The target is a YolD-like protein from Brevibacillus: MAKKIDDLFGSMRMILPEYKAEIQRMSADRDLEPRPNVDEADFDEACFRIYDSTQYDYAITVKWFREMRRGLGVFETDWGVVKEIDAVRKRFKLVSDWDAKWIRIEDVVSVTK

The starting antibody Fv, with heavy (H:) and light (L:) chains each numbered sequentially, is: VH: QVQLVQSGAEVKKPGSSVKVSCKASGGTINDTRVSWVRQAPGQGLEWMGWIFAIIGLANYAQKFQGRVIITADESSNTAYMELNSLKSEDTAVYYCAKAEYEQVLVNGKLEYLTDAIWGQGTMVTVSS VL: DIVLTQTPLSLPVSLGDQASISCRSSQSHVDYYGNYRFHWYLQKPGQSPKLLIYKASNRASGVPDRFSGSGSGTDFTLKISRVEAEDLGVYFCSQIDESYQTTFGAGTKLELK

Predicted complex (target, then binder):
Amino acid sequence: MAKKIDDLFGSMRMILPEYKAEIQRMSADRDLEPRPNVDEADFDEACFRIYDSTQYDYAITVKWFREMRRGLGVFETDWGVVKEIDAVRKRFKLVSDWDAKWIRIEDVVSVTK
Amino acid sequence: QVQLVQSGAEVKKPGSSVKVSCKASGGTINDTRVSWVRQAPGQGLEWMGWIFAIIGLANYAQKFQGRVIITADESSNTAYMELNSLKSEDTAVYYCAKAEYEQVLVNGKLEYLTDAIWGQGTMVTVSS
Amino acid sequence: DIVLTQTPLSLPVSLGDQASISCRSSQSHVDYYGNYRFHWYLQKPGQSPKLLIYKASNRASGVPDRFSGSGSGTDFTLKISRVEAEDLGVYFCSQIDESYQTTFGAGTKLELK
């Protein structure tokens, strides 16, 4: 179906349970975004703030792209202190009271304090 | 106003290595990417790679992968480019260059004024 | 790999002429803000290159307004409205990909007739 029609869906609109999961997968696929081409100055600023967090142990908010298909994915946001930078694997470790995760430096979109 | 001053000219034999330095003054070497670009006599510009020293991140052109090592030393405010297994076609002037950004407000929005600061160049001659 | 094709390779002019230099890329690289990752440099005889135009159309600090950059997609142009003696030298275009790797064009030599 190329176009949603309100009356098609308005009366419990003939959406049978067995089709609901397929409609939800189609909606999730439409939410995927292309990989952002991050501005050079923003990339340099983000790298500096990642480093600065390791030096002064203050928390930062990191927005990054999580690739799910080739060139397509979702944006993620998390908060924490950078505890480690792994230059060989080009990633950094973001740590909060409830989570620790590695984020690829090349996937970073922005960093805010 | 950042300035980049490079080490002096070198004459090298084939098979040897060269390490060119690039010292910053009036700013720091490690807060943006520092690139290395070479120019063979009478030829165009050829990008070799960059380093972002404070995070230890380096990126190399495929042509030079395995032969070039770009490093930086925060204490001396100096970046380095080392090229190994030299050949006569590596005869060139080698430049370091650093991106500089200044955030400004333009109509209430933050934008980056961009500049690039280049070293004076280092001639490396490879001859038997 | 990006391929940048500059034309012409040599551009003889008289002082006061209008000059136009073209650069065509095999790829389009547009950042998150819609700006092209495309720059112009001038290398005067015996000197290091200097940034002239960044993001296709923005003059770097101290660059006279007789220089203008334009273009979109894969086709870019540098124009000099009235050539002066200090404008002589070699002009290089450059483009930066999504991994922040740089390619330079072969150069255009602006020289007196």

All structures and binding effects here are computed predictions, not measurements.

## Mutant 1: H:G56D

In what direction, if any, would H:G56D move binding? Downward, by prediction, so the starting design remains the running best. Glycine and aspartate both only graze target A87 from this CDR-H2 position. Elsewhere, H:I55 leaves target I105, and L:Y100 loses its contacts with target V38 and E40. The local contacts do not explain why.

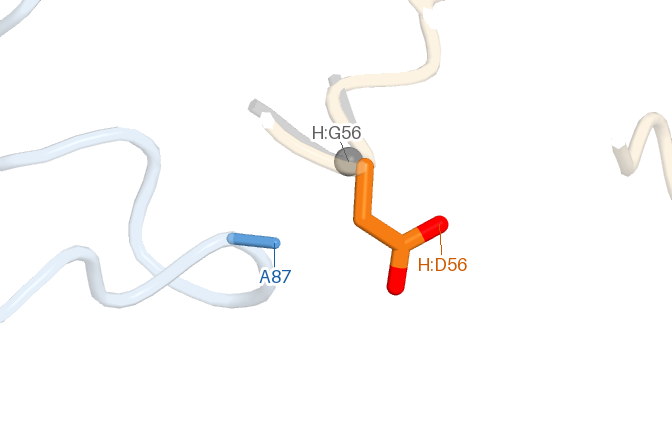
H:G56D beside target A87, with the old residue gray, the new one orange and the target blue. These views use one predicted model apiece and draw its polar contacts as dashes; the discussion ignores those that don't recur across predictions.

## Mutant 2: L:H39E

Is L:H39E worth synthesizing for tighter binding? No, it is predicted to bind far worse. L:H39 hydrogen-bonds to target E40, whereas the mutant cannot be placed reliably on the target. Glutamate probably replaces that bond with repulsion between two carboxylates.

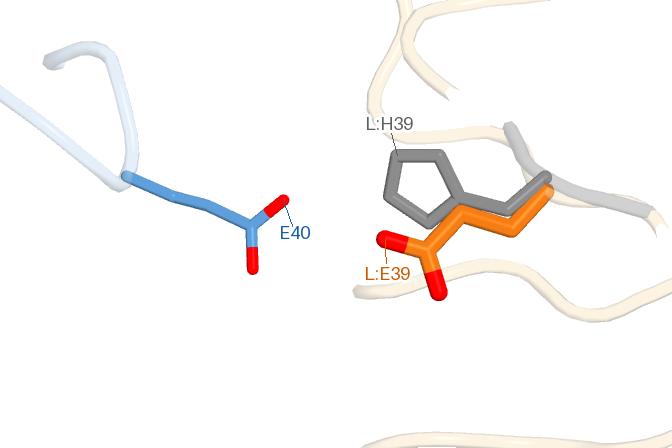
L:H39E laid onto the earlier pose, with target E40.

## Mutant 3: L:Y100W

What does L:Y100W do to complex formation? It is predicted to favor it strongly, and this mutant becomes the running best. The CDR-L3 tyrosine hydrogen-bonds to the backbone of target V38 and rests against E40 and F43. Tryptophan gives up the bond, keeps the packing and reaches target E106, so its broader ring plausibly covers this surface better. The pose shifts too, bringing H:R33 against target F43 and giving H:N59 a hydrogen bond to target K90.

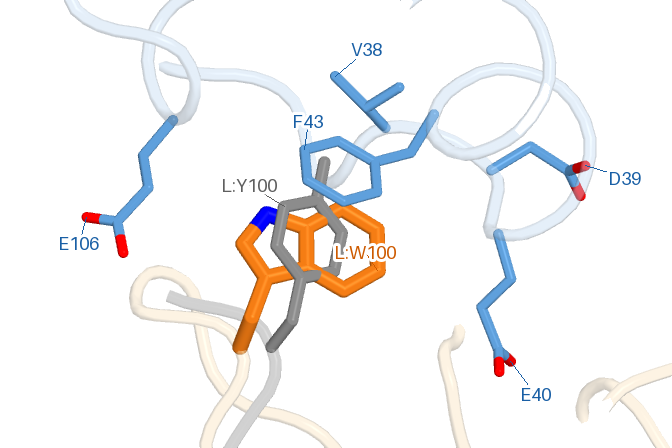
L:Y100W with the old binder laid onto the new pose, near target V38, E40, F43 and E106.

## Mutant 4: L:W100P

Is binding increased, decreased or unchanged by L:W100P? Predicted binding is sharply decreased. The tryptophan lies against target E40, F43 and E106, and with proline no dependable pose emerges. Proline likely cannot span that surface, and it may also distort the loop.

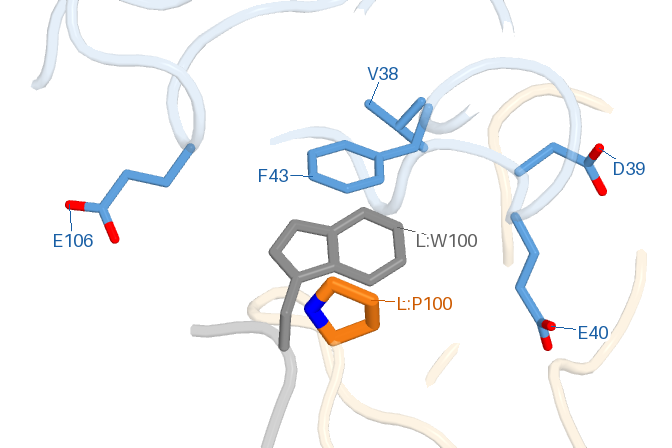
L:W100P with target V38, E40, F43 and E106.

## Mutant 5: L:W100V

Which way, if any, would L:W100V move binding? Steeply downward, in the prediction. The ring's contacts with target E40, F43 and E106 give way to an uncertain placement of the binder. Valine is hydrophobic but short, which suggests that this site needs a broad ring as well as nonpolar character.

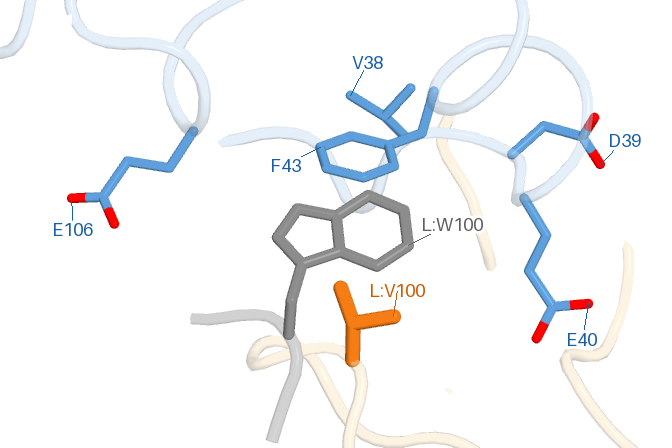
L:W100V with target V38, E40, F43 and E106.

## Mutant 6: H:R33W

Is H:R33W worth making if the goal is tighter binding? No, it is expected to bind much more weakly. This CDR-H1 arginine forms salt bridges with target E40 and D44 and leans on F43, while the mutant has no trustworthy pose. Tryptophan adds bulk and cannot pair with those charges, a likely cause of the drop.

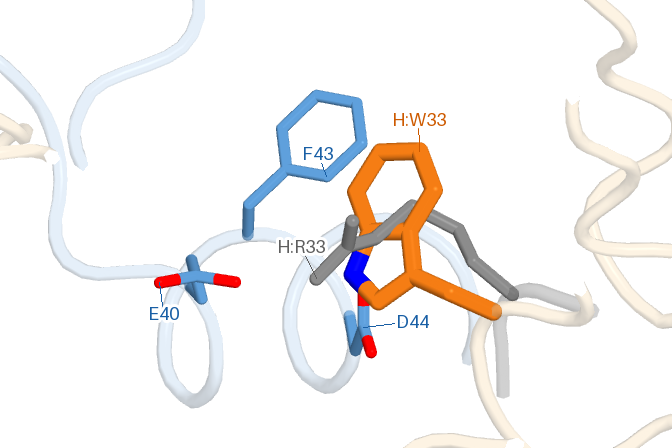
H:R33W laid onto the earlier pose, with target E40, F43 and D44.

## Mutant 7: L:Y33T

How does L:Y33T affect complex formation? It is predicted to leave it about the same, and tyrosine stays. In the running best, this CDR-L1 ring touches target R13, M14, I15, P34 and P36 and hydrogen-bonds to the P34 backbone. Threonine merely brushes target N37 in a shifted pose. The ring's contacts look extensive, yet appear dispensable.

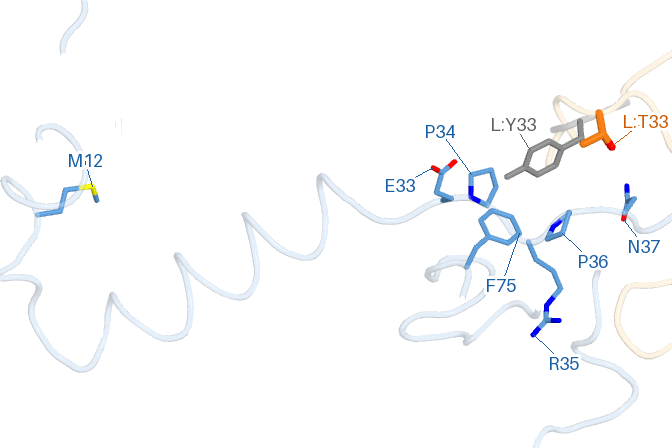
L:Y33T with nearby target residues, including P34, P36 and N37.

## Mutant 8: H:F52L + L:N35T + L:W100V

Does H:F52L + L:N35T + L:W100V increase binding, decrease it or leave it unchanged? It greatly decreases predicted binding. Beforehand, H:F52 sits against target D44 and C47, L:N35 hydrogen-bonds to the backbone of target N37, and L:W100 covers target E40, F43 and E106. Afterward, the pose is unresolved. L:W100V alone causes a large drop, so the other two mutations cannot be judged.

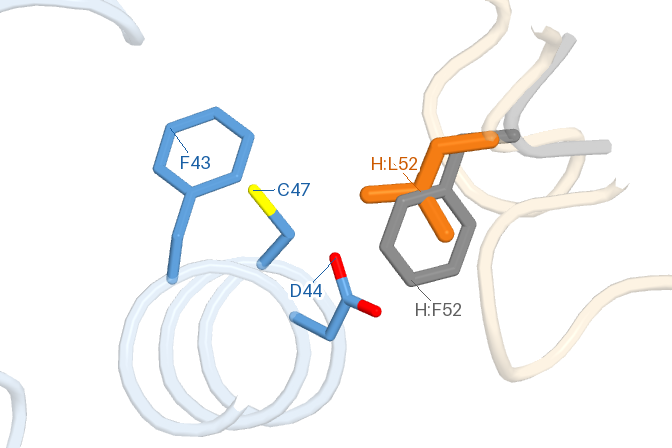
H:F52L with target F43, D44 and C47.

## Mutant 9: H:I55T

In what direction, if any, would H:I55T shift binding? Far downward, as modelled. The CDR-H2 isoleucine nestles against target C47, Y51 and I85. Threonine keeps Y51 and I85 but loses C47, and the binder shifts. A smaller side chain carrying a hydroxyl probably suits this hydrophobic patch poorly.

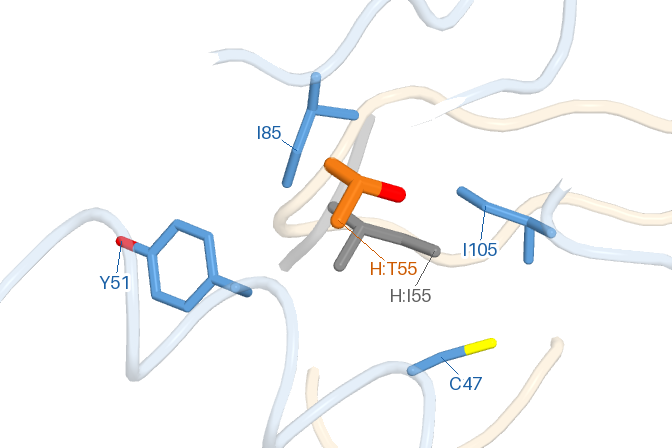
H:I55T with target C47, Y51, I85 and I105.

## Mutant 10: H:D31R

Would H:D31R be worth synthesizing to tighten binding? Yes, it is predicted to bind better, and it joins L:Y100W in the running best. The CDR-H1 aspartate has no lasting contact with the target. Arginine forms a salt bridge with target E45 and lies against F48. Its length and positive charge both seem suited to this acidic stretch.

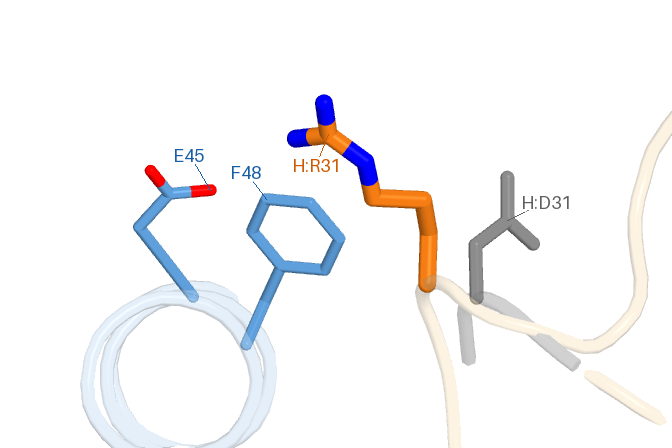
H:D31R with target E45 and F48.

## Mutant 11: H:G56D

What does H:G56D do to complex formation in the present running best? It is predicted to have little effect, and glycine stays. Either residue only skims target A87. L:Y33 and L:N35 lose hydrogen bonds to target P34 and R13, respectively, at no evident cost. The same mutation sets the starting design back, so its effect seems to depend on context.

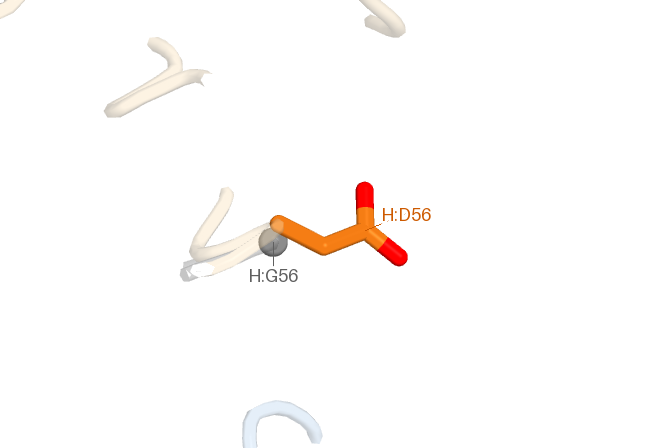
H:G56D, with no target residue close enough to draw.

## Mutant 12: L:W100P

With H:R31 in place, is binding increased, decreased or unchanged by L:W100P? Computed binding is greatly decreased. Tryptophan contacts target V38, E40, F43 and E106, whereas proline makes no consistent contact. The pose moves, and H:N59 loses its hydrogen bond to target K90. The added arginine apparently cannot make up for the missing ring.

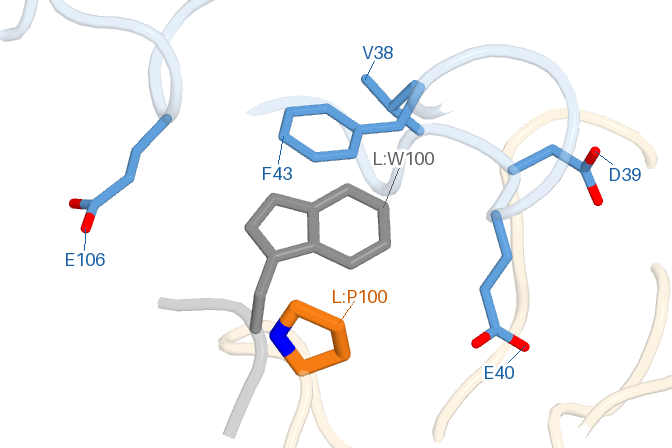
L:W100P beside target V38, E40, F43 and E106.

## Mutant 13: H:T32H

Which way, if any, would H:T32H move binding? Downward, according to the prediction. The CDR-H1 threonine scarcely reaches target D44, while histidine presses against it and forms a hydrogen bond. However, the pose shifts, H:Y101 loses its own bond to target D44, and L:Y32 loses a backbone bond to target L16. The new contact may cost more than it brings.

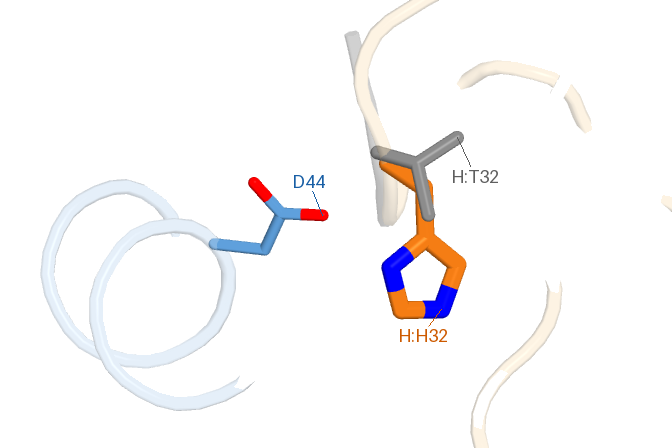
H:T32H with target D44.

## Mutant 14: H:I54V + H:L57M + H:N59F

Is H:I54V + H:L57M + H:N59F worth making for tighter binding? Yes, predicted binding improves, and all three CDR-H2 mutations enter the running best. H:V54 keeps target Y51 but lets go of F48. H:M57 retains leucine's contacts with target K90 and I105 and adds A87 and R91. H:F59 trades a hydrogen bond to target K90 for packing against K90, I105 and E106. In the shifted pose, the H:A58 backbone also bonds to target K90. Broader packing may explain the gain, but this mutant cannot assign it to any one mutation.

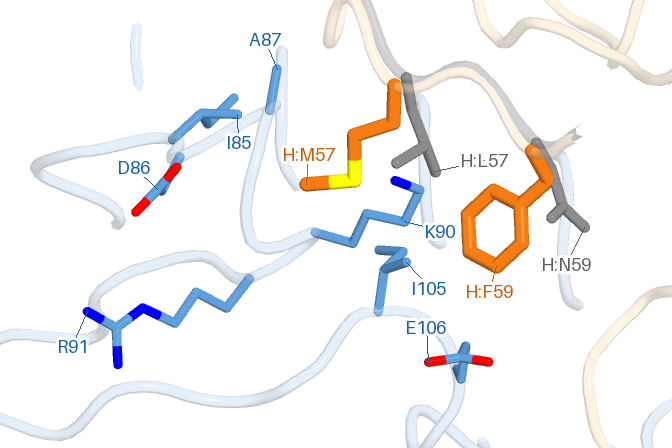
H:L57M + H:N59F with target residues including A87, K90, R91, I105 and E106.

## Mutant 15: H:F59N

How does the reversion H:F59N affect complex formation? It is predicted to leave it essentially unaffected, so phenylalanine stays. Asparagine regains the hydrogen bond to target K90 in place of the ring's contacts with K90, I105 and E106, while H:M57 loses target A87 and R91. The preceding gain therefore seems not to require phenylalanine, which points to H:I54V, H:L57M or both.

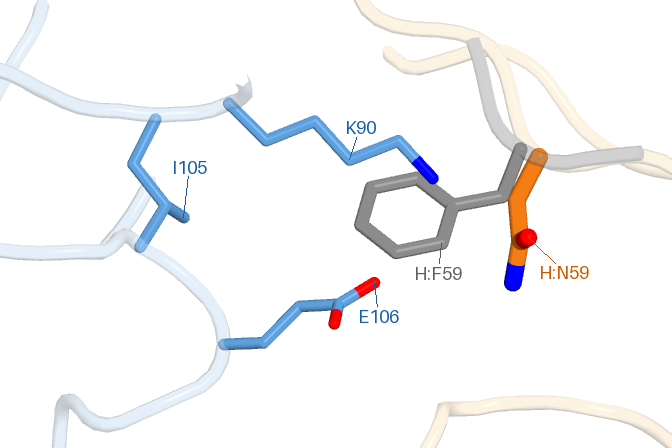
H:F59N with target K90, I105 and E106.

## Mutant 16: H:R33Y + L:D31W + L:S99K

Is binding increased, decreased or unchanged by H:R33Y + L:D31W + L:S99K? It is predicted to decrease severely. In the running best, H:R33 pairs with target E40 and D44, L:D31 rests on target N37, and L:S99 just reaches target E106. The mutant yields no reliable pose. Losing the salt bridges is a plausible cause, as with H:R33W, although the three effects cannot be separated.

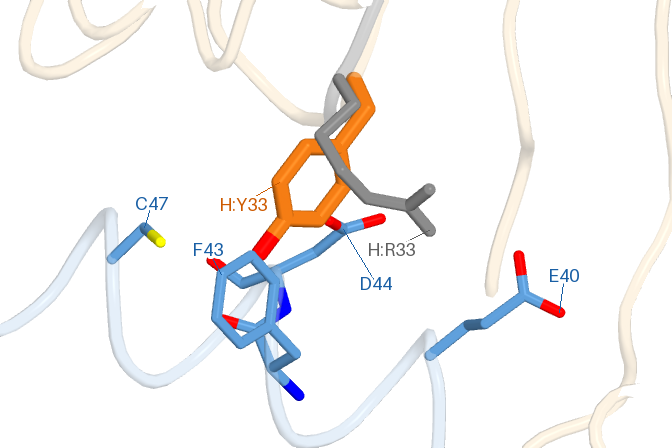
H:R33Y laid onto the earlier pose, with target E40, F43, D44 and C47.

## What the target wants

The overall best design carries H:D31R + H:I54V + H:L57M + H:N59F + L:Y100W. Its interface is confidently modelled, and it is predicted to bind far better than the start.

Its sequence is: VH: QVQLVQSGAEVKKPGSSVKVSCKASGGTINRTRVSWVRQAPGQGLEWMGWIFAVIGMAFYAQKFQGRVIITADESSNTAYMELNSLKSEDTAVYYCAKAEYEQVLVNGKLEYLTDAIWGQGTMVTVSS VL: DIVLTQTPLSLPVSLGDQASISCRSSQSHVDYYGNYRFHWYLQKPGQSPKLLIYKASNRASGVPDRFSGSGSGTDFTLKISRVEAEDLGVYFCSQIDESWQTTFGAGTKLELK

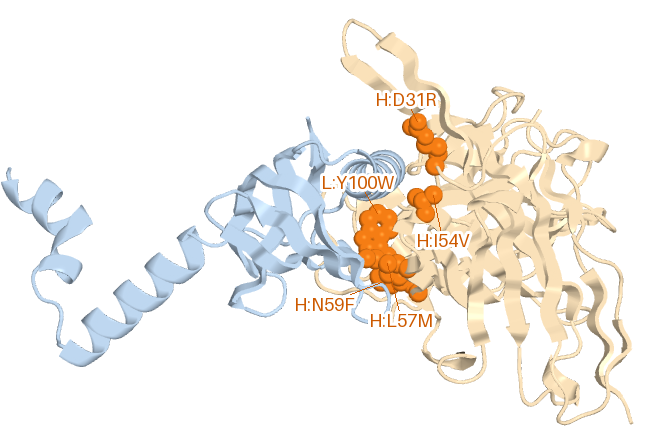
The final complex, with the target pale blue, the binder pale orange and the side chains that differ from the start as orange spheres.

The predictions favor positive charges and hydrogen-bond donors facing the target's acidic stretch. H:R33 pairs with target E40 and D44, L:H39 bonds to target E40, and arginine outperforms aspartate at H:31, although in the final pose it keeps only its contact with target F48. They also favor a large aromatic ring at L:100, tryptophan being the best tried, over target E40, F43 and E106. CDR-H2 supplies hydrophobic packing, notably H:I55 against target C47, Y51 and I85, with H:M57 beside target K90 and I105.

L:33 and H:59 tolerate the alternatives tried. The predictions argue against shrinking L:W100, exchanging H:R33 for an aromatic residue, placing an acid at L:39 or making H:I55 polar. They also caution against a new hydrogen bond, as at H:32, that comes at the expense of existing ones.